# A minibinder on the helix and strand surface of YdaF

The surface covered by this binder on the ribosomal N-acetyltransferase YdaF from Moraxella combines the largely nonpolar face of a helix, the exposed edge of a β-strand, and a polar rim of asparagines and arginines. The 65-residue minibinder meets it with two helices, a pair of strands and an acidic loop.

Target sequence: MPRVIGARVNTACKFLLMRYAFEVLSYQTVALRTSSLNIRSQAAIERLGAKKDGVIRNQRTTQDGIICDTVMYSITADEWPNVKHNLQQKMQ

Starting binder: KKRLVIDDDDESDKNAEEFLKEFRKLADELEKAKDKEEQHRLFKRLVEAFSRFFGARITYDFDDV

Predicted structure:
Amino acid sequence: MPRVIGARVNTACKFLLMRYAFEVLSYQTVALRTSSLNIRSQAAIERLGAKKDGVIRNQRTTQDGIICDTVMYSITADEWPNVKHNLQQKMQ
Amino acid sequence: KKRLVIDDDDESDKNAEEFLKEFRKLADELEKAKDKEEQHRLFKRLVEAFSRFFGARITYDFDDV
């Protein structure tokens, strides 16, 4: 349960944050970033429907001192209605 | 031009039940808020709760407002 709750909870919380950002507060972009070493986060961001904008090399260092990249994603206000619809289908 | 940046690089080992209670309460308050400044204040609290639980760093690209 905790592992399933964690993944679904993360998506549900991001959905709510994005909904408020775009629909209530008129944000133009929600950017999502993660480590090149964090394949799980990359997959989760892609499942949200975000587009990959690029990779910034050597921008991060792990606790262990390993240098890695930042993978950059975003969802724009123009994309939000479609992203919202797709996410609602997946969560219901 | 407002941008929200979510730097989602970590997972939490914290109590999910307490987080969900706080997050849901803040979300409910935000849904009821009609004042823009109150909405911004509540949104920032939602972001802070999310950041603490998931270990995410979140920044706002609209500090010129």

All structures and outcomes here come from computational prediction, and none has been tested by experiment. Each mutant is compared with the baseline, the best design up to that point. Mutations are always in the binder.

## The paired strand and the helical face

Asp7→Asn removes a charge from the binder's first strand, where Asp7 forms a salt bridge with target Arg60. In this model, the mutation appears to leave the binder no better or worse at binding, and it is set aside. Asn7 hydrogen-bonds to the same arginine, so a neutral polar partner seems sufficient.

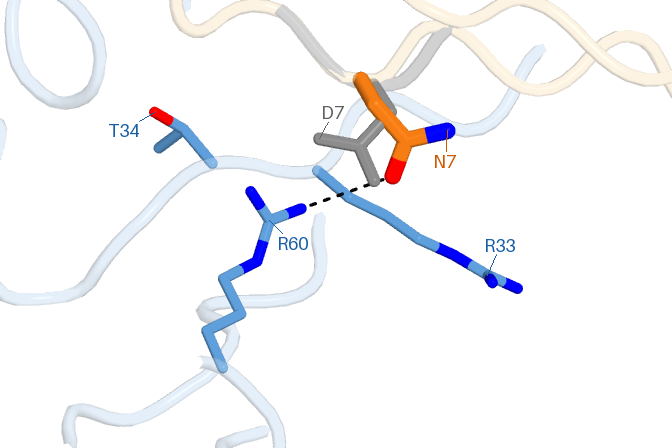
Asp7→Asn near Arg33, Thr34 and Arg60, with the old side chain gray, the new one orange and target residues blue. In every panel, a dashed line is a polar contact in that particular model; the text counts only contacts that most of the models share.

Phe54→Leu alters the second helix, where the ring rests against target Val9, Asn10 and Cys13. When it is introduced into the baseline, predicted binding is weakened, so Phe54 stays. Leucine reaches only Asn10, and is probably too small to cover this end of the target helix.

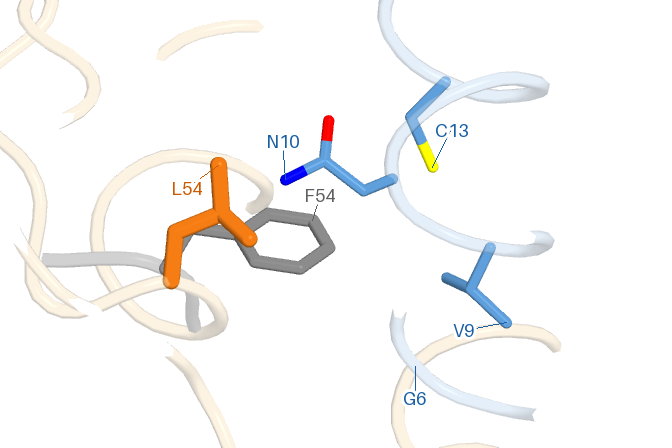
Phe54→Leu beside target Gly6, Val9, Asn10 and Cys13.

Phe19→Tyr adds a hydroxyl to a ring in the first helix that touches target Val9 and Cys13. If this mutation were made, binding would probably be compromised, and it is not kept. Tyrosine touches the same residues, so its contacts do not explain the loss; a polar group may be costly in these nonpolar surroundings.

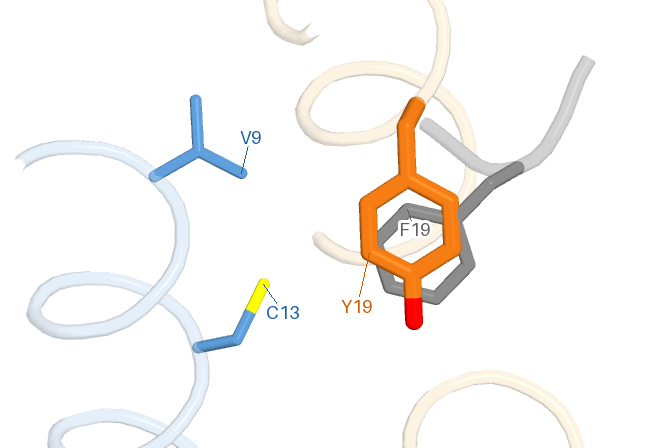
Phe19→Tyr beside target Val9 and Cys13.

Val5→Trp enlarges a first-strand side chain lying over target Ala31 and Arg33. The modelled interface is plausibly as stable as before, and the baseline stands. Tryptophan meets the same neighbours, which suggests that the site has room for bulk but does not reward it.

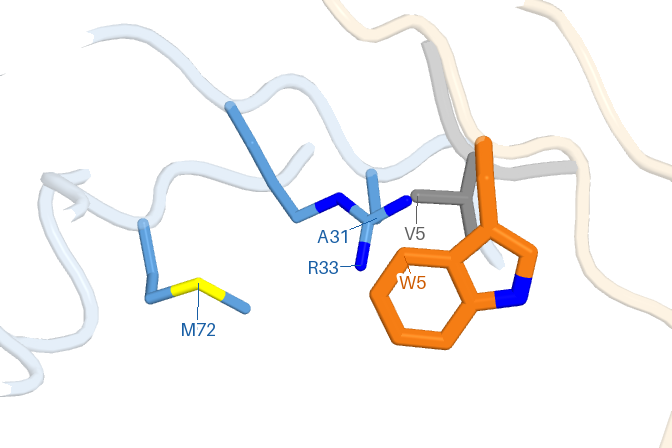
Val5→Trp with target Ala31, Arg33 and Met72.

Phe50→Leu replaces a second-helix ring that sits against target Cys13, Lys14 and Leu17. The variant probably binds far less strongly and is discarded. No reliable bound arrangement emerges, so new contacts cannot be described. The broad ring is likely an anchor at the middle of the target helix that leucine cannot replace.

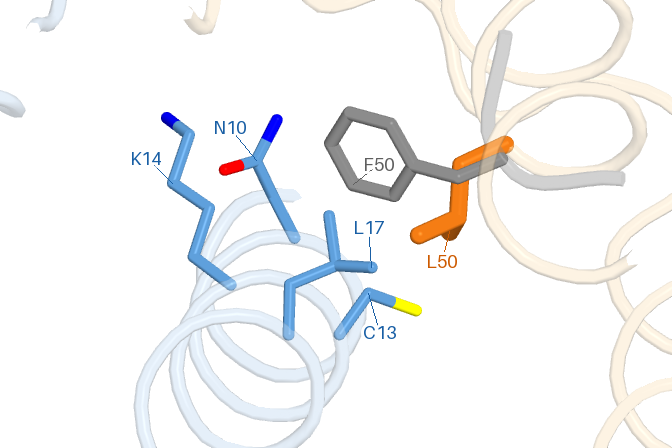
Phe50→Leu with target Asn10, Cys13, Lys14 and Leu17.

Tyr60→Phe removes the hydroxyl from a second-strand residue that leans on target Tyr27. In this model, the binder appears to bind about as well as before, and Tyr60 remains. Phenylalanine preserves the contact, implying that the hydroxyl contributes little.

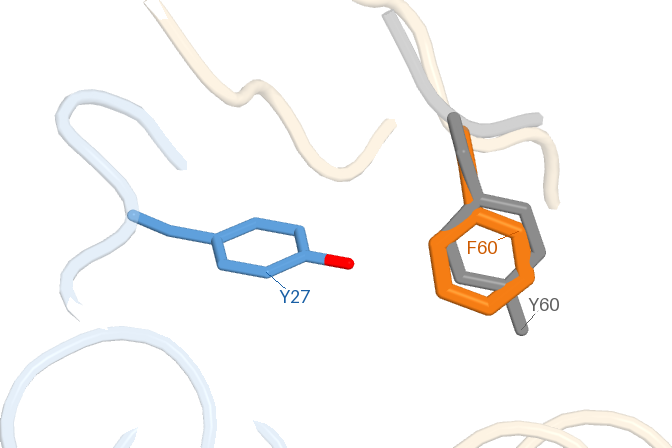
Tyr60→Phe beside target Tyr27.

Phe23→Trp enlarges a first-helix ring that covers target Cys13, Leu16 and Leu17. With this mutation, predicted binding is improved, and the mutant becomes the baseline. Tryptophan has the same partners, so the gain may come from the larger indole filling this hydrophobic patch more completely.

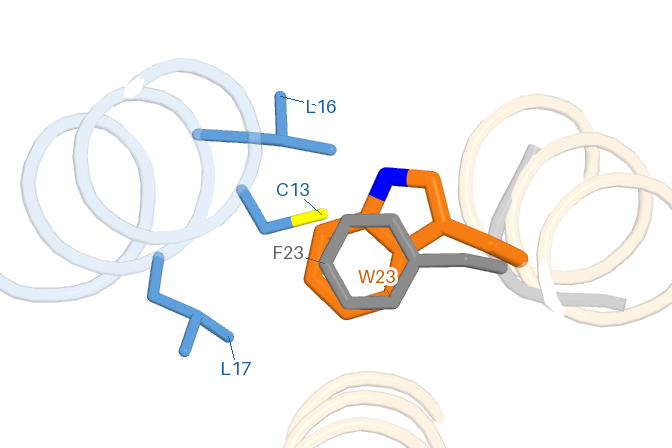
Phe23→Trp against target Cys13, Leu16 and Leu17.

## The first strand and its adjoining loop

Asp7→Asn returns in the Trp23 background, where the aspartate lies against target Arg33 and pairs with Arg60. Binding would probably be unaffected, and Asp7 is retained. Asparagine gives up the Arg33 contact but again hydrogen-bonds to Arg60, supporting the view that the charge is dispensable.

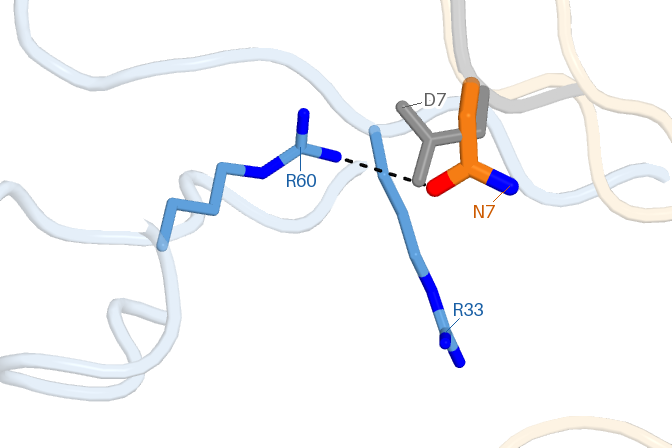
Asp7→Asn between target Arg33 and Arg60.

Asp9→Pro changes the start of the loop. Asp9 forms a salt bridge with target Arg60 and hydrogen-bonds to the backbone of Ser35, while its own backbone bonds to Asn38. The predicted interface is plausibly more stable, and Pro9 is carried forward. Only the Asn38 bond survives at this position, while binder Leu4 gains contact with target Leu17 and Ala21. Proline restricts backbone rotation, and may hold the loop in a shape that suits binding well enough to outweigh the lost polar contacts.

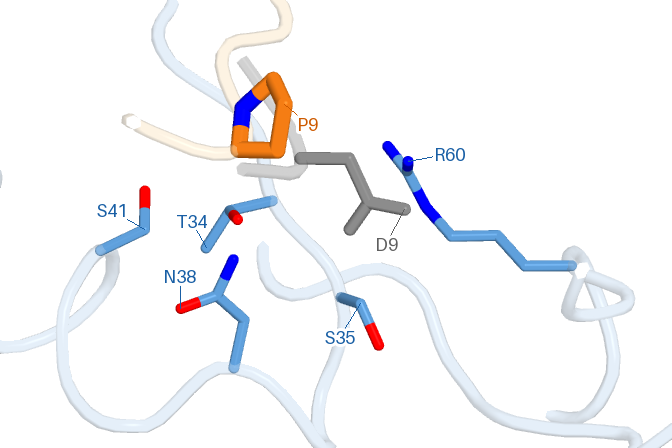
Asp9→Pro with target Thr34, Ser35, Asn38, Ser41 and Arg60.

Leu4→Ala shortens a first-strand side chain nestled among target Leu17, Ala21, Tyr27 and Val30; its backbone pairs with Thr29 and Ala31. This variant probably binds much less strongly, and Leu4 stays. Alanine keeps the backbone bonds, but of those side-chain partners it reaches only Tyr27, and the binder shifts on the target. Strand pairing alone seems unable to hold it in place without a side chain filling the groove between target helix and strand.

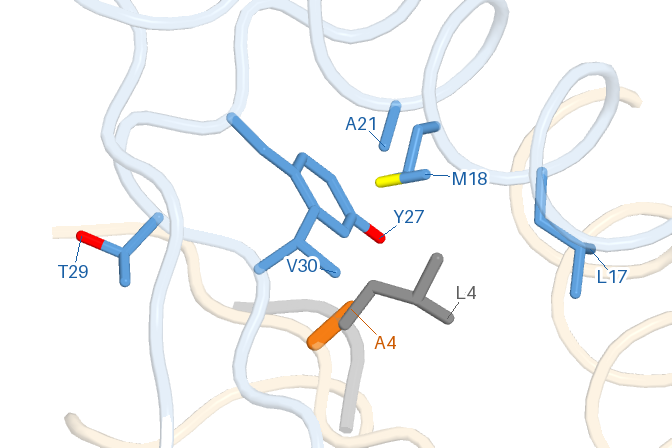
Leu4→Ala among target Leu17, Met18, Ala21, Tyr27, Thr29 and Val30.

## Around target Leu17 and the binder's amino terminus

Ile58→Gln makes a second-strand residue polar; the isoleucine only grazes target Leu17. In this model, the mutation appears to leave the binder far worse at binding, and it is dropped. Glutamine makes just a glancing contact with target Thr62, and binder Leu4 loses touch with Leu17 and Ala21. Direct contacts hardly account for so large an effect. Ile58 may instead support the binder's own hydrophobic core.

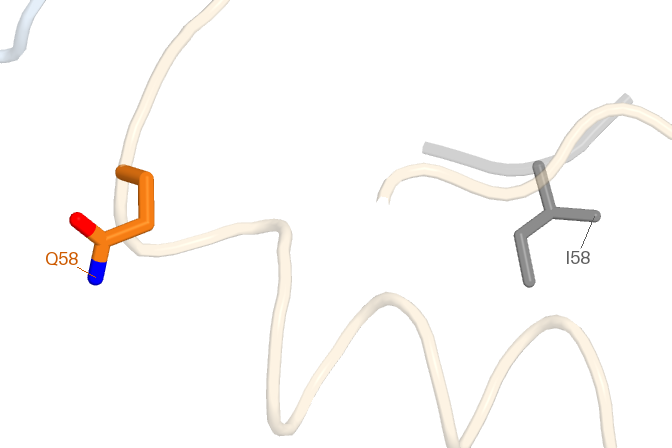
Ile58→Gln, with the old binder superimposed on the new pose and no target residue near enough to draw.

Lys1→His/Val47→Leu changes a terminal residue with no persistent target partner and a second-helix residue that just brushes target Leu17. When the pair is introduced, predicted binding is improved, and both mutations enter the baseline. His1 rests against target Gln28, and Leu47 makes fuller contact with Leu17, while binder Leu4 withdraws from Leu17 and Ala21. The longer leucine may close a hydrophobic gap, but neither mutation is examined alone, so the credit cannot be assigned.

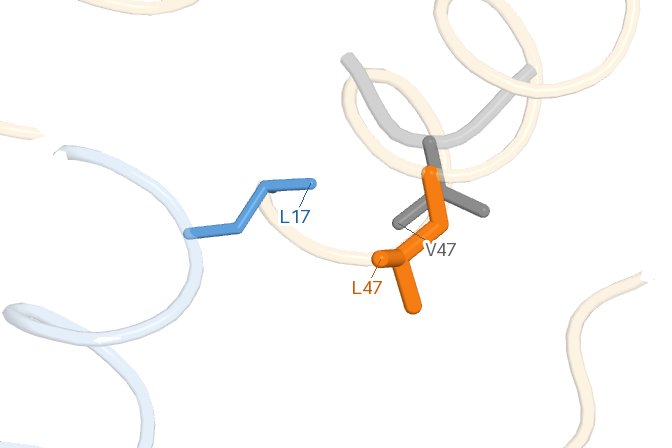
Val47→Leu beside target Leu17.

## The charged residues and the polar rim

Arg3→Ile removes a first-strand positive charge that lies close to target Arg33. If it were made, binding would probably be unchanged, and Arg3 remains. Isoleucine settles against target Thr29 and removes the pairing of like charges, which suggests that this repulsion costs little.

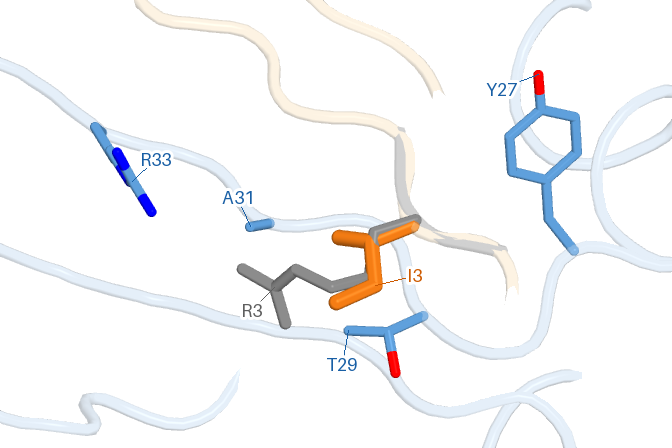
Arg3→Ile with target Tyr27, Thr29, Ala31 and Arg33.

Asp10→Gly removes a loop side chain that hydrogen-bonds to target Asn10, touches Ser41 and forms a salt bridge with Arg40. The interface is plausibly more stable in the prediction, and Gly10 joins the baseline. The glycine backbone bonds to target Asn10, and neighbouring binder Glu11 now touches target Arg8 and hydrogen-bonds to the backbone of Val9 and Asn10. Glycine's flexibility probably lets the loop bring this carboxylate to the start of the target helix, where exposed backbone NH groups welcome a negative charge.

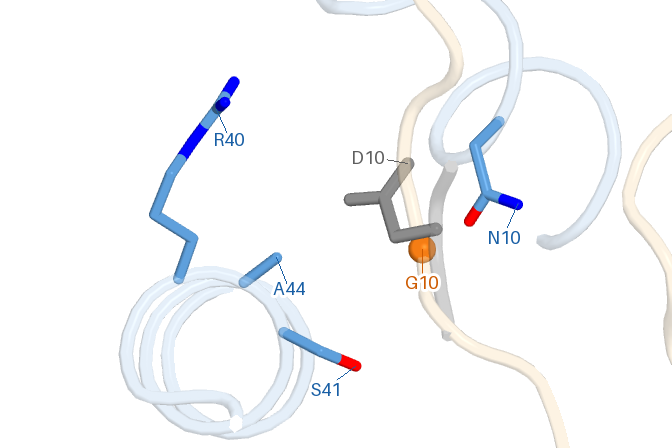
Asp10→Gly with target Asn10, Arg40, Ser41 and Ala44.

Arg3→Glu/Gly10→Glu puts acids at the strand position near target Arg33 and at the loop position whose backbone bonds to target Asn10. The variant probably binds far less strongly, and neither mutation is kept. Glu3 touches target Thr29 and Ala31, Glu10 finds no lasting partner, and binder Glu11 loses its hold on Arg8, Val9 and Asn10. Loss of the glycine-dependent loop shape would fit the previous result, although Glu3 may share the blame.

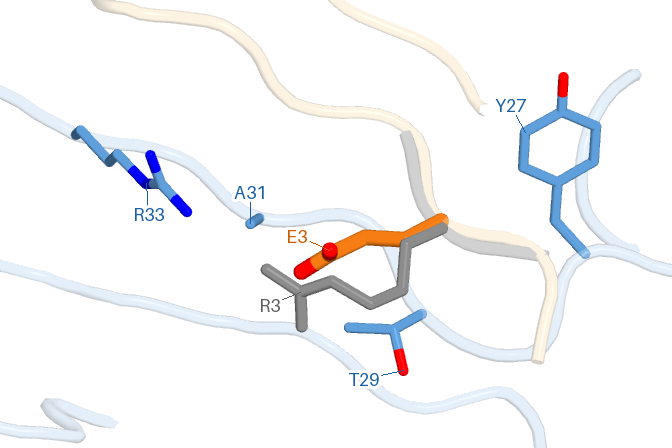
Arg3→Glu with target Tyr27, Thr29, Ala31 and Arg33.

Ser12→Asp adds a charge at a loop position with no consistent target contact. In this model, it appears to leave the binder worse at binding, so Ser12 stays. Aspartate also finds no partner, while binder Gly10 loses its bond to target Asn10 and Glu11 disengages from Arg8 and Val9. Another acid in this already acidic loop may disturb its conformation.

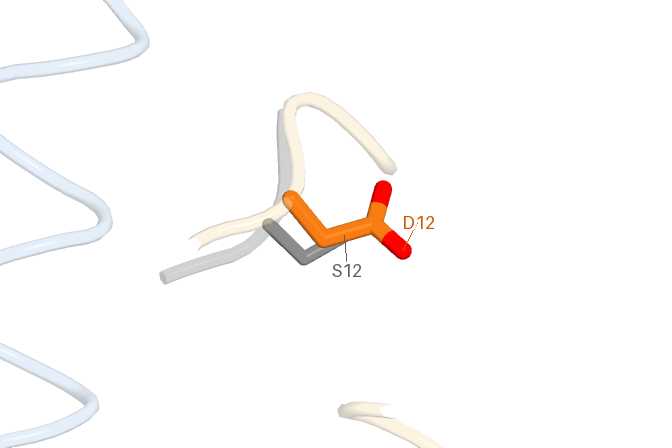
Ser12→Asp, with no target residue close enough to be shown.

## The interface as a whole

The best design carries Lys1→His/Asp9→Pro/Asp10→Gly/Phe23→Trp/Val47→Leu. It is predicted to bind far better than the starting binder, with a confidently modelled interface.

Final binder: HKRLVIDDPGESDKNAEEFLKEWRKLADELEKAKDKEEQHRLFKRLLEAFSRFFGARITYDFDDV

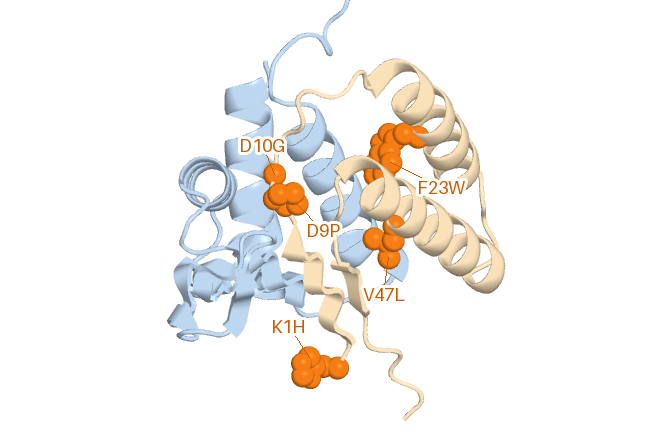
The final complex, with the target pale blue, the binder pale orange and side chains that differ from the start shown as orange spheres.

The predictions favor large hydrophobic side chains along the target helix from Val9 to Leu17: phenylalanine at binder positions 19, 50 and 54, and tryptophan at 23. Leu47 adds to this face, though its benefit is seen only together with His1. The first strand should pair with the target's backbone from Gln28 to Arg33, with Leu4 filling the adjacent groove and Ile58 kept as likely support. At the polar rim, loop shape appears to matter more than salt bridges, with Pro9 and Gly10 preferred and Glu11 reaching the start of the target helix.

Binder positions 3, 5, 7 and 60 tolerate the single substitutions examined. The changes to avoid, according to the predictions, are smaller side chains at 4, 50 or 54, added polarity at 19 or 58, an acid at 12, and glutamates at 3 and 10 together.